Biochemist: What is the target, and where does the binder sit on it?

Structural biologist: It is a DUF306 domain-containing protein from Corynebacterium, possibly just one domain of it. The site is a set of strands and their adjoining loops. Every structure and binding outcome here is computed rather than measured.

Biochemist: The target sequence is: MNRNDFYIGAWGSSEPHQPHLVFADAGAVSGSDGCNRLMGQWTVEDGVITFSQMASTMMYCESADTWLRGAVTAYVQGDVLHIADSEGKEIGTLPKDYTADG

The starting design, a 94-residue minibinder, is: SVFPLKNPKKNYEKLREVYRKEIDEIVEDLEKGNIVIIVALPIRVTLKLKDGRVFVSIYRIEEDGELVPLMEESYKEEDLKDVLANLLAWLASQ

Predicted starting complex, target first:
């Protein structure tokens, strides 16, 4: 089993206006911060995920909490993805999305 | 340094599939008449669909906030999804 297979799949909720990430093969990541689409790359080393080259659309959403845009690193504990900013401060979590089936 | 729309195809098809939802949502916004802005620091892209053409403006954001133009081009609307896939591939390579 490829160690990266553990991270592949959907985290958070794909319902409208909900934060989520989808980790794919070849280091691609996509998703939404609840307002804008996020597109970028991920790697993992020693259980620490690093996001890089993240692109985002830039729409205004009046009442959205867009904390996921600040994501720089992450790790998995249980069925939960824990996400941190550039200072290493945890800024939120995304539970594994089993309804995506993929 | 400007993305090449005419260059083949190397990882285009894979990236188009990976970002299919993102591409479809950007297309939907453009078709509504909205201007779409994409930021991948230090790059800022503005997209607009008008009169059957997609206009692409690419800037570099300087440390003082000044926008320095890198490219301003337009393409036929029929090529919009290809333009977006190439743009996203180019952004990922920066």
């Amino acid at each position: 089993m490829n160690r990266n297979d553990f991270y592949i799949g959907a985290w958070g909720s794909s319902e409208p206006h909900q934060p989520h990430l989808v980790f794919a093969d070849a280091g691609a990541v996509s998703g939404s911060d609840g307002c804008n689409r996020l597109m970028g790359q991920w790697t993992v080393e020693d259980g620490v995920i690093t996001f890089s080259q993240m692109a985002s659309t830039m729409m205004y959403c009046e009442s959205a909490d867009t904390w996921l845009r600040g994501a720089v690193t992450a790790y998995v504990q249980g069925d939960v993805l824990h996400i941190a900013d550039s200072e290493g401060k945890e800024i939120g979590t995304l539970p594994k999305d089993y309804t995506a089936d993929g | 340094s400007v993305f090449p729309l005419k260059n083949p195809k190397k990882n285009y098809e894979k990236l188009r599939e990976v970002y299919r939802k993102e591409i479809d949502e950007i297309v939907e916004d453009l078709e509504k008449g909205n201007i779409v802005i994409i930021v991948a620091l230090p790059i800022r892209v503005t997209l607009k669909l008008k009169d059957g053409r997609v206009f692409v403006s690419i800037y570099r954001i300087e440390e003082d906030g000044e926008l320095v133009p890198l490219m301003e081009e337009s393409y036929k609307e029929e090529d919009l999804k290809d333009v977006l896939a190439n743009l996203l591939a180019w952004l990922a390579s920066q």

Each trial is compared with the best design so far, the parent sequence. Suppose I say Y19E/E73D would impair recognition of the target. True?

Structural biologist: True, predicted recognition is greatly impaired. Binder Tyr19, in the first helix, lies against target Ser30 and Met39 and hydrogen-bonds to the Gly40 backbone, while binder Glu73 makes no lasting contact. The variant cannot be placed reliably. Losing the ring is the likelier cause, though the mutations are not separated.

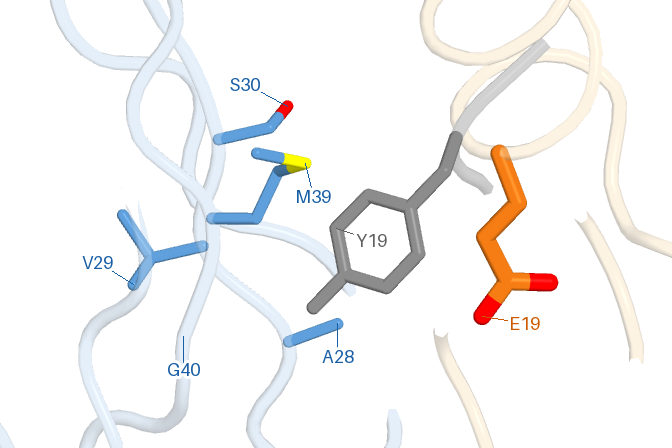
Y19E beside target Ser30, Met39 and Gly40, with the old side chain gray, the new one orange and target residues blue. Here and below, any dashes link polar atoms that lie close in one sampled model; the discussion ignores those that don't recur across predictions.

Biochemist: Would ordering V18L give me a better binder?

Structural biologist: No, a worse one is predicted. Binder Val18 only grazes target Ala28 and Ser30. Leucine settles against Ala28, but binder Ala92 loses its backbone hydrogen bond to target Gln53. Extra hydrophobic bulk here apparently does not pay.

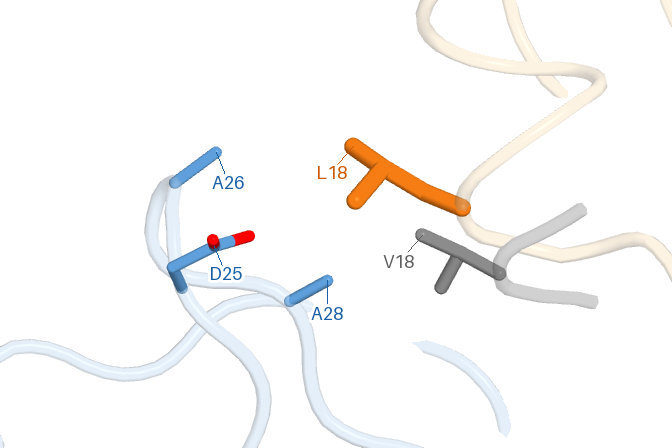
V18L beside target Asp25, Ala26 and Ala28.

Biochemist: If we swap in K21Y, does the binder hold on any differently?

Structural biologist: Yes, it is predicted to lose some hold. Binder Lys21 rests against target Arg37 despite their shared positive charge. Tyrosine removes that repulsion but finds no stable contact, and the bond from binder Ala92 to target Gln53 goes again.

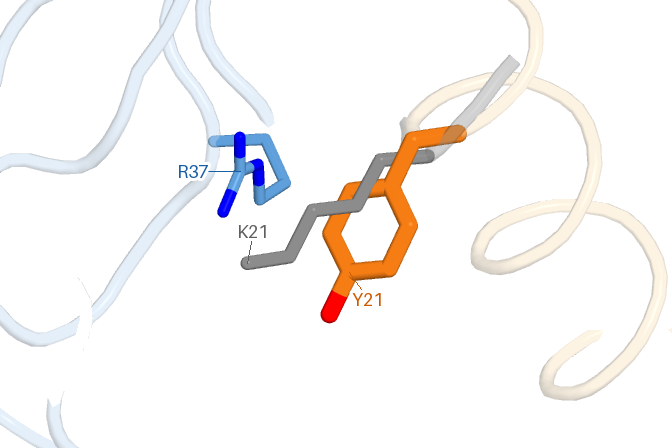
K21Y beside target Arg37.

Biochemist: Could you say whether A40Y is favourable for binding?

Structural biologist: It is strongly unfavourable in the prediction. Binder Ala40, on the first strand, sits against target Ala55. Tyrosine keeps that contact and adds target Gln53, so the contacts alone do not explain the drop. Perhaps the large ring hinders the strand's seating.

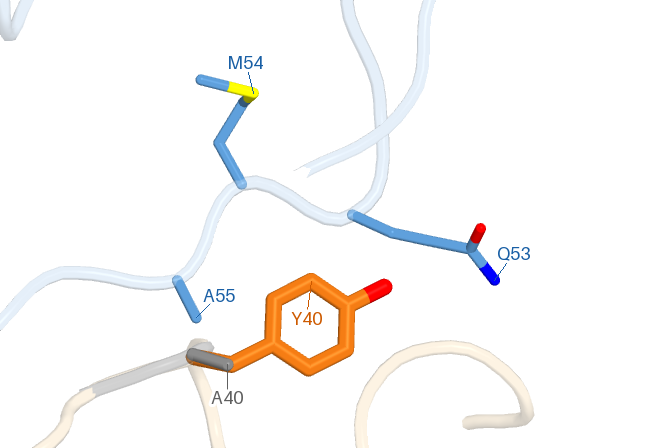
A40Y beside target Gln53, Met54 and Ala55.

Biochemist: Would V18N bind less well than the parent sequence?

Structural biologist: No, it is predicted to bind better, and it is carried forward. Where valine hardly reached the target, binder Asn18 contacts target Ala28 and hydrogen-bonds to the Asp25 backbone. Binder Lys14 also gains a salt bridge to target Asp25, and binder Tyr19 reaches target Ala28. A short polar side chain seems suited to this loop's edge.

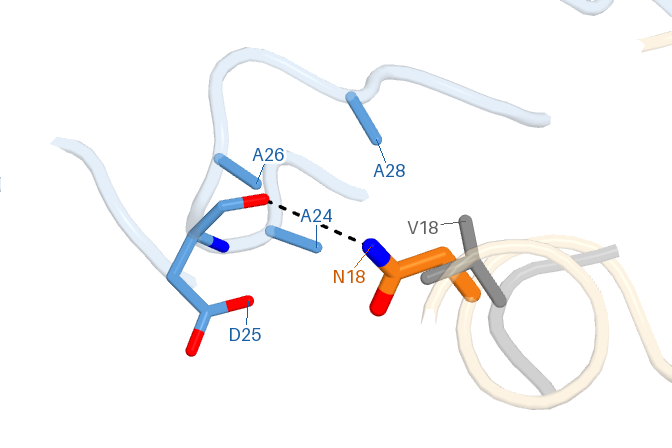
V18N beside target Ala24, Asp25 and Ala28.

Biochemist: Explain briefly how N18K/V39W changes binding.

Structural biologist: It severely erodes predicted binding, leaving no trustworthy placement. In the parent sequence, binder Asn18 bonds to target Asp25, while binder Val39 pairs backbone to backbone with target Ser56 and touches Met58. A long cation could upset the former contact, or a bulky indole the strand pairing.

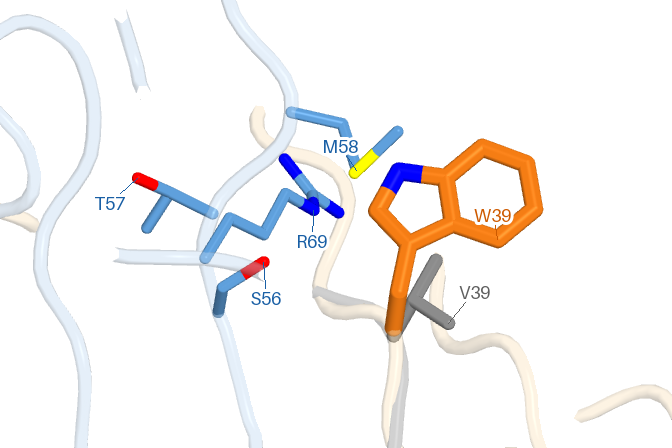
V39W, laid onto the earlier design's pose, beside target Ser56, Thr57 and Met58.

Biochemist: E22P/I37L would impair recognition. True?

Structural biologist: True, computed recognition is impaired. Binder Leu37 keeps isoleucine's backbone bond and packing with target Met58. Binder Pro22 still touches target Arg37 and Met39 but lacks glutamate's salt bridge to Arg37. Proline also tends to disturb helices, making it the likelier culprit.

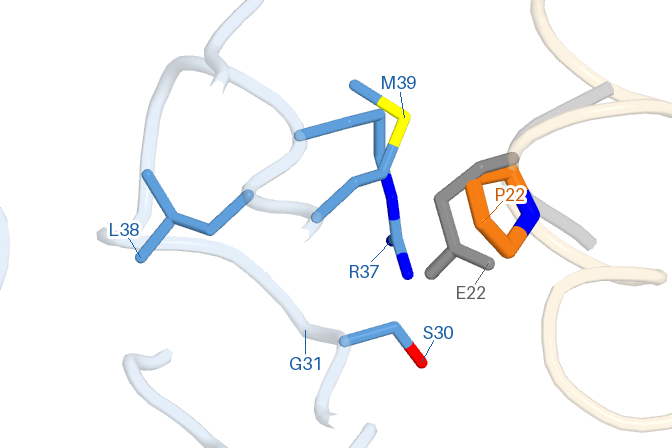
E22P beside target Ser30, Arg37 and Met39.

Biochemist: Would Y19R give me a better binder than I have now?

Structural biologist: No, a far worse one is expected. Binder Arg19 retains the contacts with target Met39 and the Gly40 backbone, and adds a bond to the Val29 backbone. It loses tyrosine's packing against target Ala28 and Ser30, suggesting that hydrogen bonds cannot replace the ring's fit.

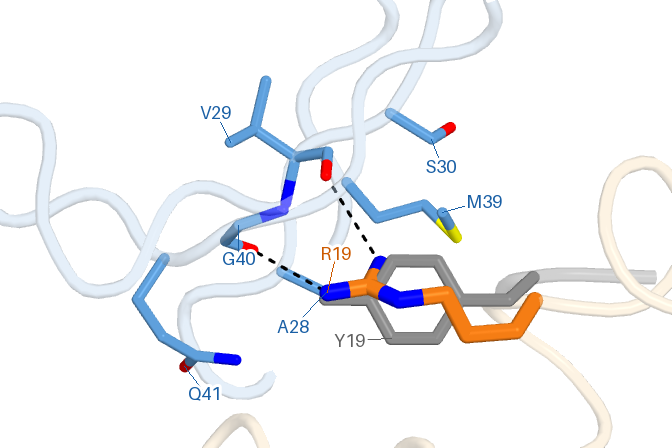
Y19R beside target Val29, Met39 and Gly40.

Biochemist: With N18M/K21R swapped in, does the hold change?

Structural biologist: Yes, the modelled hold is much weaker. Binder Met18 touches target Ala28 but gives up the bond to the Asp25 backbone. Binder Arg21 keeps a positive charge near target Arg37 without lysine's packing, and binder Tyr19 slips off target Ala28. Either mutation could contribute.

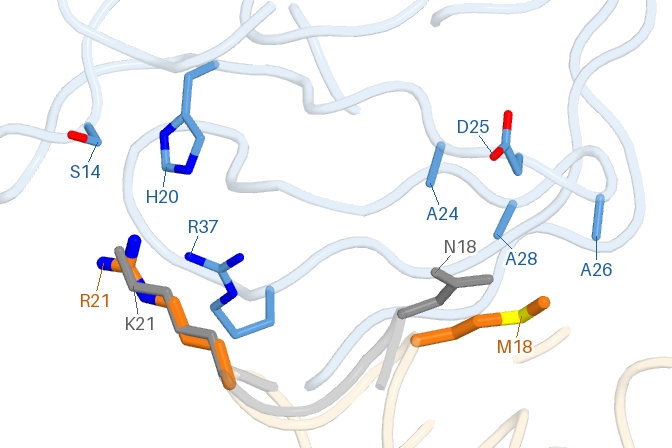
N18M/K21R with target Asp25, Ala28 and Arg37.

Biochemist: Is N18H a favourable change?

Structural biologist: No, it is predicted to be unfavourable. Binder His18 spreads across target Val22, Ala24, Ala28, Val29 and Ser30, hydrogen-bonding to Ser30. Yet the bond to target Asp25 disappears, and binder Tyr19 again loses target Ala28. Histidine may be taking room its neighbour needs.

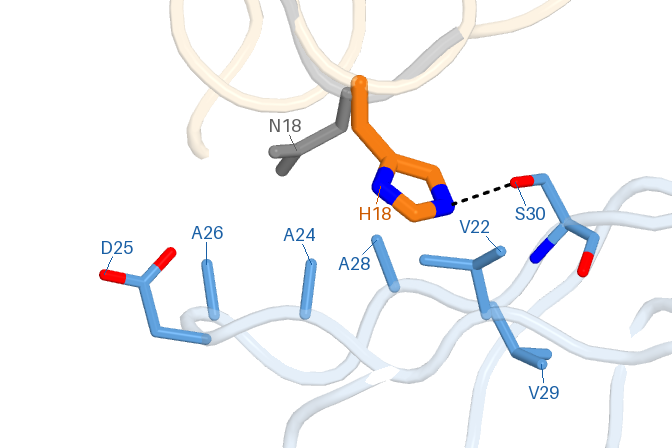
N18H beside target Val22, Ala28 and Ser30.

Biochemist: Would K14R/E22Q bind less well than the parent sequence?

Structural biologist: Yes, less well, by prediction. Binder Arg14 preserves lysine's salt bridge to target Asp25 and adds contact with Ala26. Binder Gln22 bonds to the target's Gly31 backbone but loses both the salt bridge and the packing with Arg37. That points toward the missing negative charge, without isolating it.

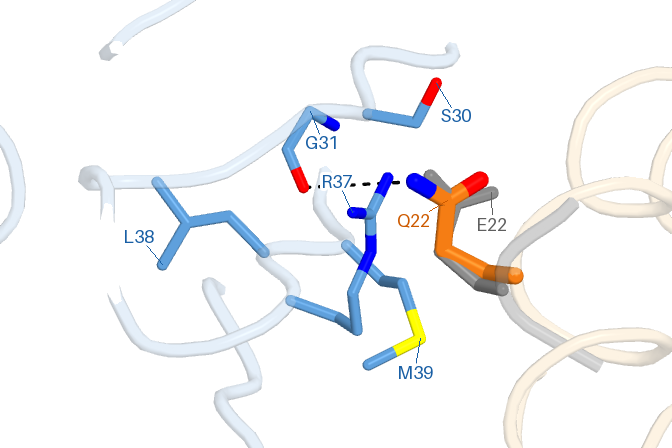
E22Q beside target Gly31, Arg37 and Met39.

Biochemist: What does K14E/I26V do to binding?

Structural biologist: It erodes predicted binding. Reversing the charge at binder position 14 removes the salt bridge to target Asp25, and the glutamate merely brushes Ala26. Shortening binder Ile26 to valine leaves little contact with target Thr57. Both losses are plausible causes.

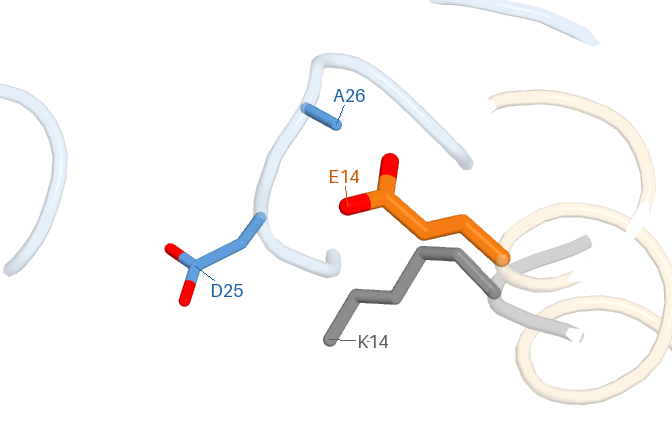
K14E beside target Asp25 and Ala26.

Biochemist: E22I would impair recognition. Is that true?

Structural biologist: True, modelled recognition suffers. Binder Ile22 lies against target Ser30, Arg37 and Met39, but cannot form glutamate's salt bridge, and binder Lys21 loses contact with target Arg37. This single mutation suggests that hydrophobic packing is no substitute for the charge pair.

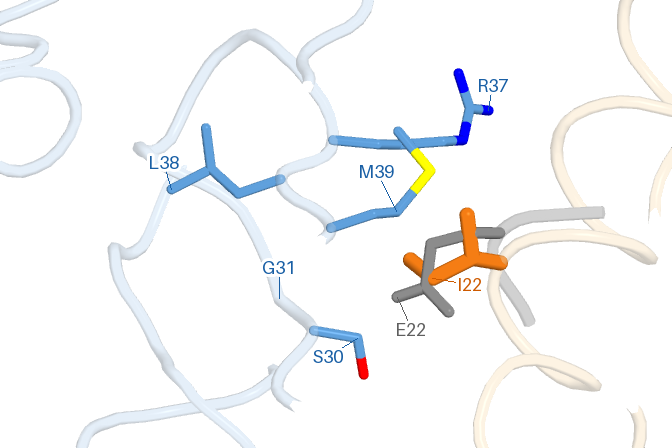
E22I beside target Ser30, Arg37 and Met39.

Biochemist: Would ordering Y19W get me a better binder?

Structural biologist: No, the prediction is a worse binder. Binder Trp19 contacts target Met39 and Gly40, but its hydrogen bond goes to the Val29 backbone instead of Gly40, and tyrosine's contacts with target Ala28 and Ser30 vanish. Being aromatic seems insufficient; tyrosine's shape and hydroxyl probably both matter.

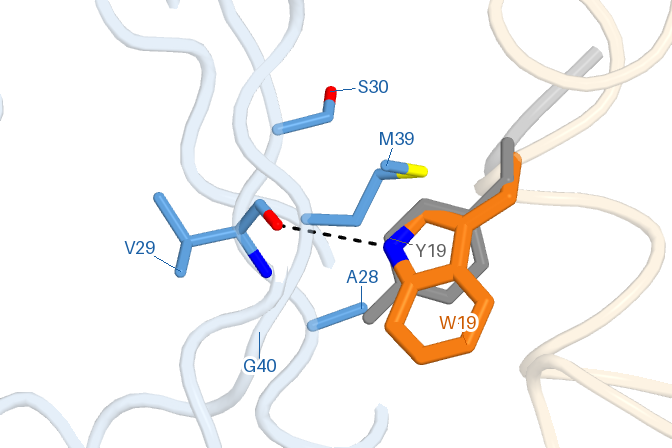
Y19W beside target Val29, Met39 and Gly40.

Biochemist: Does the K21A/I38H variant hold on any differently?

Structural biologist: Yes, its predicted hold falls sharply, and no dependable bound arrangement emerges. In the parent sequence, binder Lys21 leans on target Arg37, and binder Ile38 skims target Ala55, Ser56 and Thr57. A polar ring might disturb the pairing strand, but the cause remains unresolved.

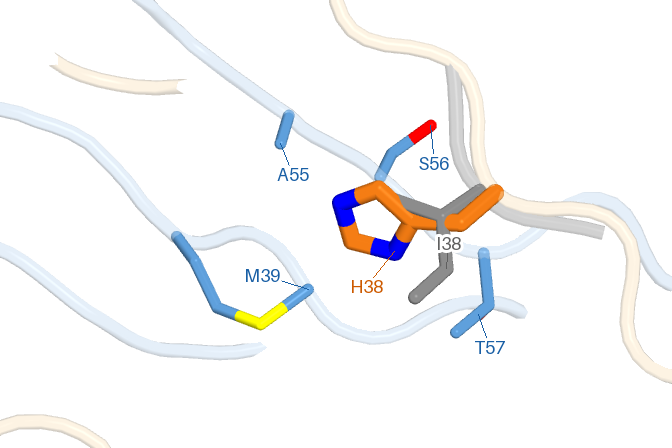
I38H, laid onto the earlier design's pose, beside target Met39, Ala55, Ser56 and Thr57.

Biochemist: Could you say whether E25Y/I35M is favourable?

Structural biologist: Yes, it is computed to be favourable, and both mutations join the parent sequence. Binder Tyr25 rests against target Arg37, as glutamate did, while binder Lys21 no longer sits near that arginine. Binder position 35 has no persistent contact before or after. A ring against arginine and less charge repulsion could help, but neither mutation can be credited alone.

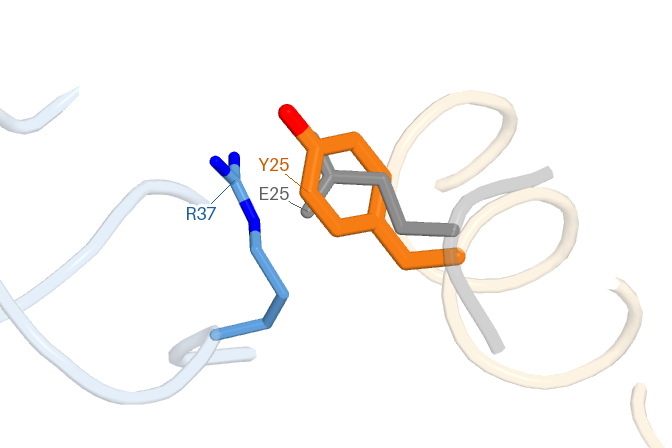
E25Y beside target Arg37.

Biochemist: Would E22V bind less well than that parent sequence?

Structural biologist: Yes, it is expected to bind less well. Binder Val22 keeps contact with target Met39 but loses the packing and salt bridge with Arg37. Binder Ile26 also comes off target Thr57. Glutamate's reach and charge again appear useful.

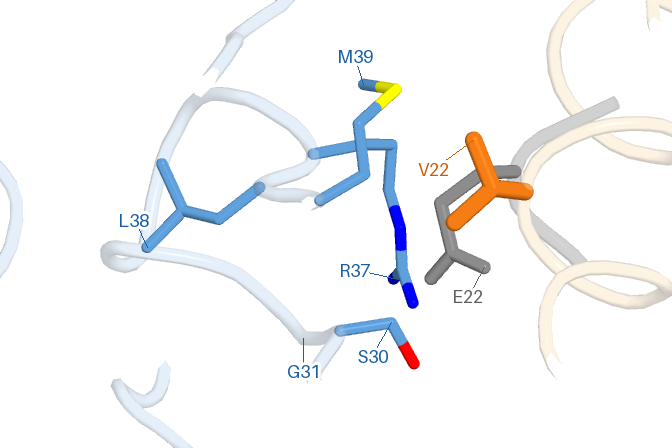
E22V beside target Arg37 and Met39.

Biochemist: Briefly, how does N18D/I37P change binding?

Structural biologist: It boosts predicted binding, and both mutations are kept. Binder Asp18 still touches target Ala28, though asparagine's contacts with Ala24 and Asp25 go. Binder Pro37 retains the packing and backbone bond with target Met58, presumably through its carbonyl, since proline has no amide hydrogen.

Elsewhere, binder Glu22 gains a bond to the target's Gly31 backbone, and binder Val36 and Ile38 meet target Met59 and Thr57, respectively. Proline may stiffen the strand in a suitable shape, but the two mutations' contributions are not separated.

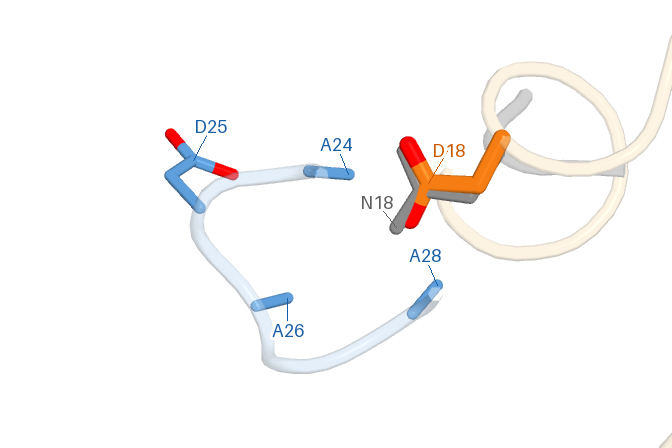
N18D beside target Ala24, Asp25 and Ala28.

Biochemist: M35G would impair recognition. True?

Structural biologist: Not true; predicted recognition stays about level, and the parent sequence keeps Met35. Methionine and glycine both only graze target Met59, so this binder loop side chain seems to contribute little.

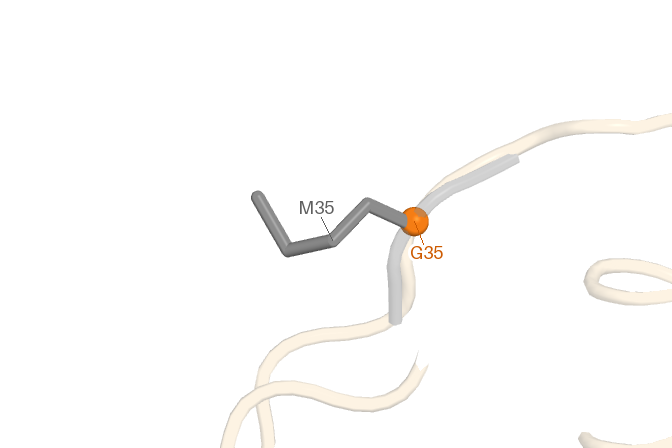
M35G, with no target residue close enough to be drawn.

Biochemist: Which design comes out best overall?

Structural biologist: The one carrying V18D/E25Y/I35M/I37P relative to the start. It is predicted to bind far better than the starting design, and its interface is modelled with confidence.

Its sequence is: SVFPLKNPKKNYEKLREDYRKEIDYIVEDLEKGNMVPIVALPIRVTLKLKDGRVFVSIYRIEEDGELVPLMEESYKEEDLKDVLANLLAWLASQ

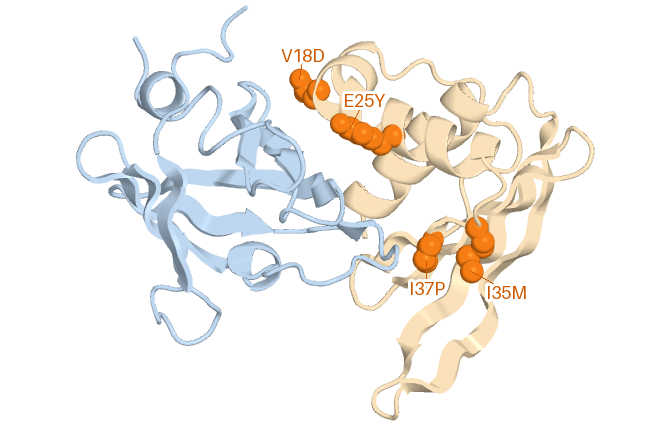
The final complex, with the target pale blue, the binder pale orange and side chains that differ from the start as orange spheres.

Biochemist: So what does this target want from a binder?

Structural biologist: The predictions favour a helix and a strand working together. On the binder's first helix, they favour Tyr19 across target Ala28, Ser30 and Met39, bonded to the Gly40 backbone, and Glu22 paired with target Arg37. Binder position 18 does best with a short polar side chain. Support for a positive residue at binder position 14 facing target Asp25, binder Tyr25 against target Arg37, and binder Ile26 against target Thr57 comes only from paired mutations.

On the binder's first strand, they favour backbone pairing from Pro37 and Val39 to target Met58 and Ser56, with a small residue at binder position 40. Binder Leu88, on the second helix, adds hydrophobic contact with target Met39, though no trial varies it.

The predictions argue against replacing binder Tyr19 or Glu22, putting large side chains at binder positions 18 or 40, or placing tyrosine at binder position 21. Less certainly, they disfavour bulky rings at binder positions 38 and 39, along the strand that pairs with the target.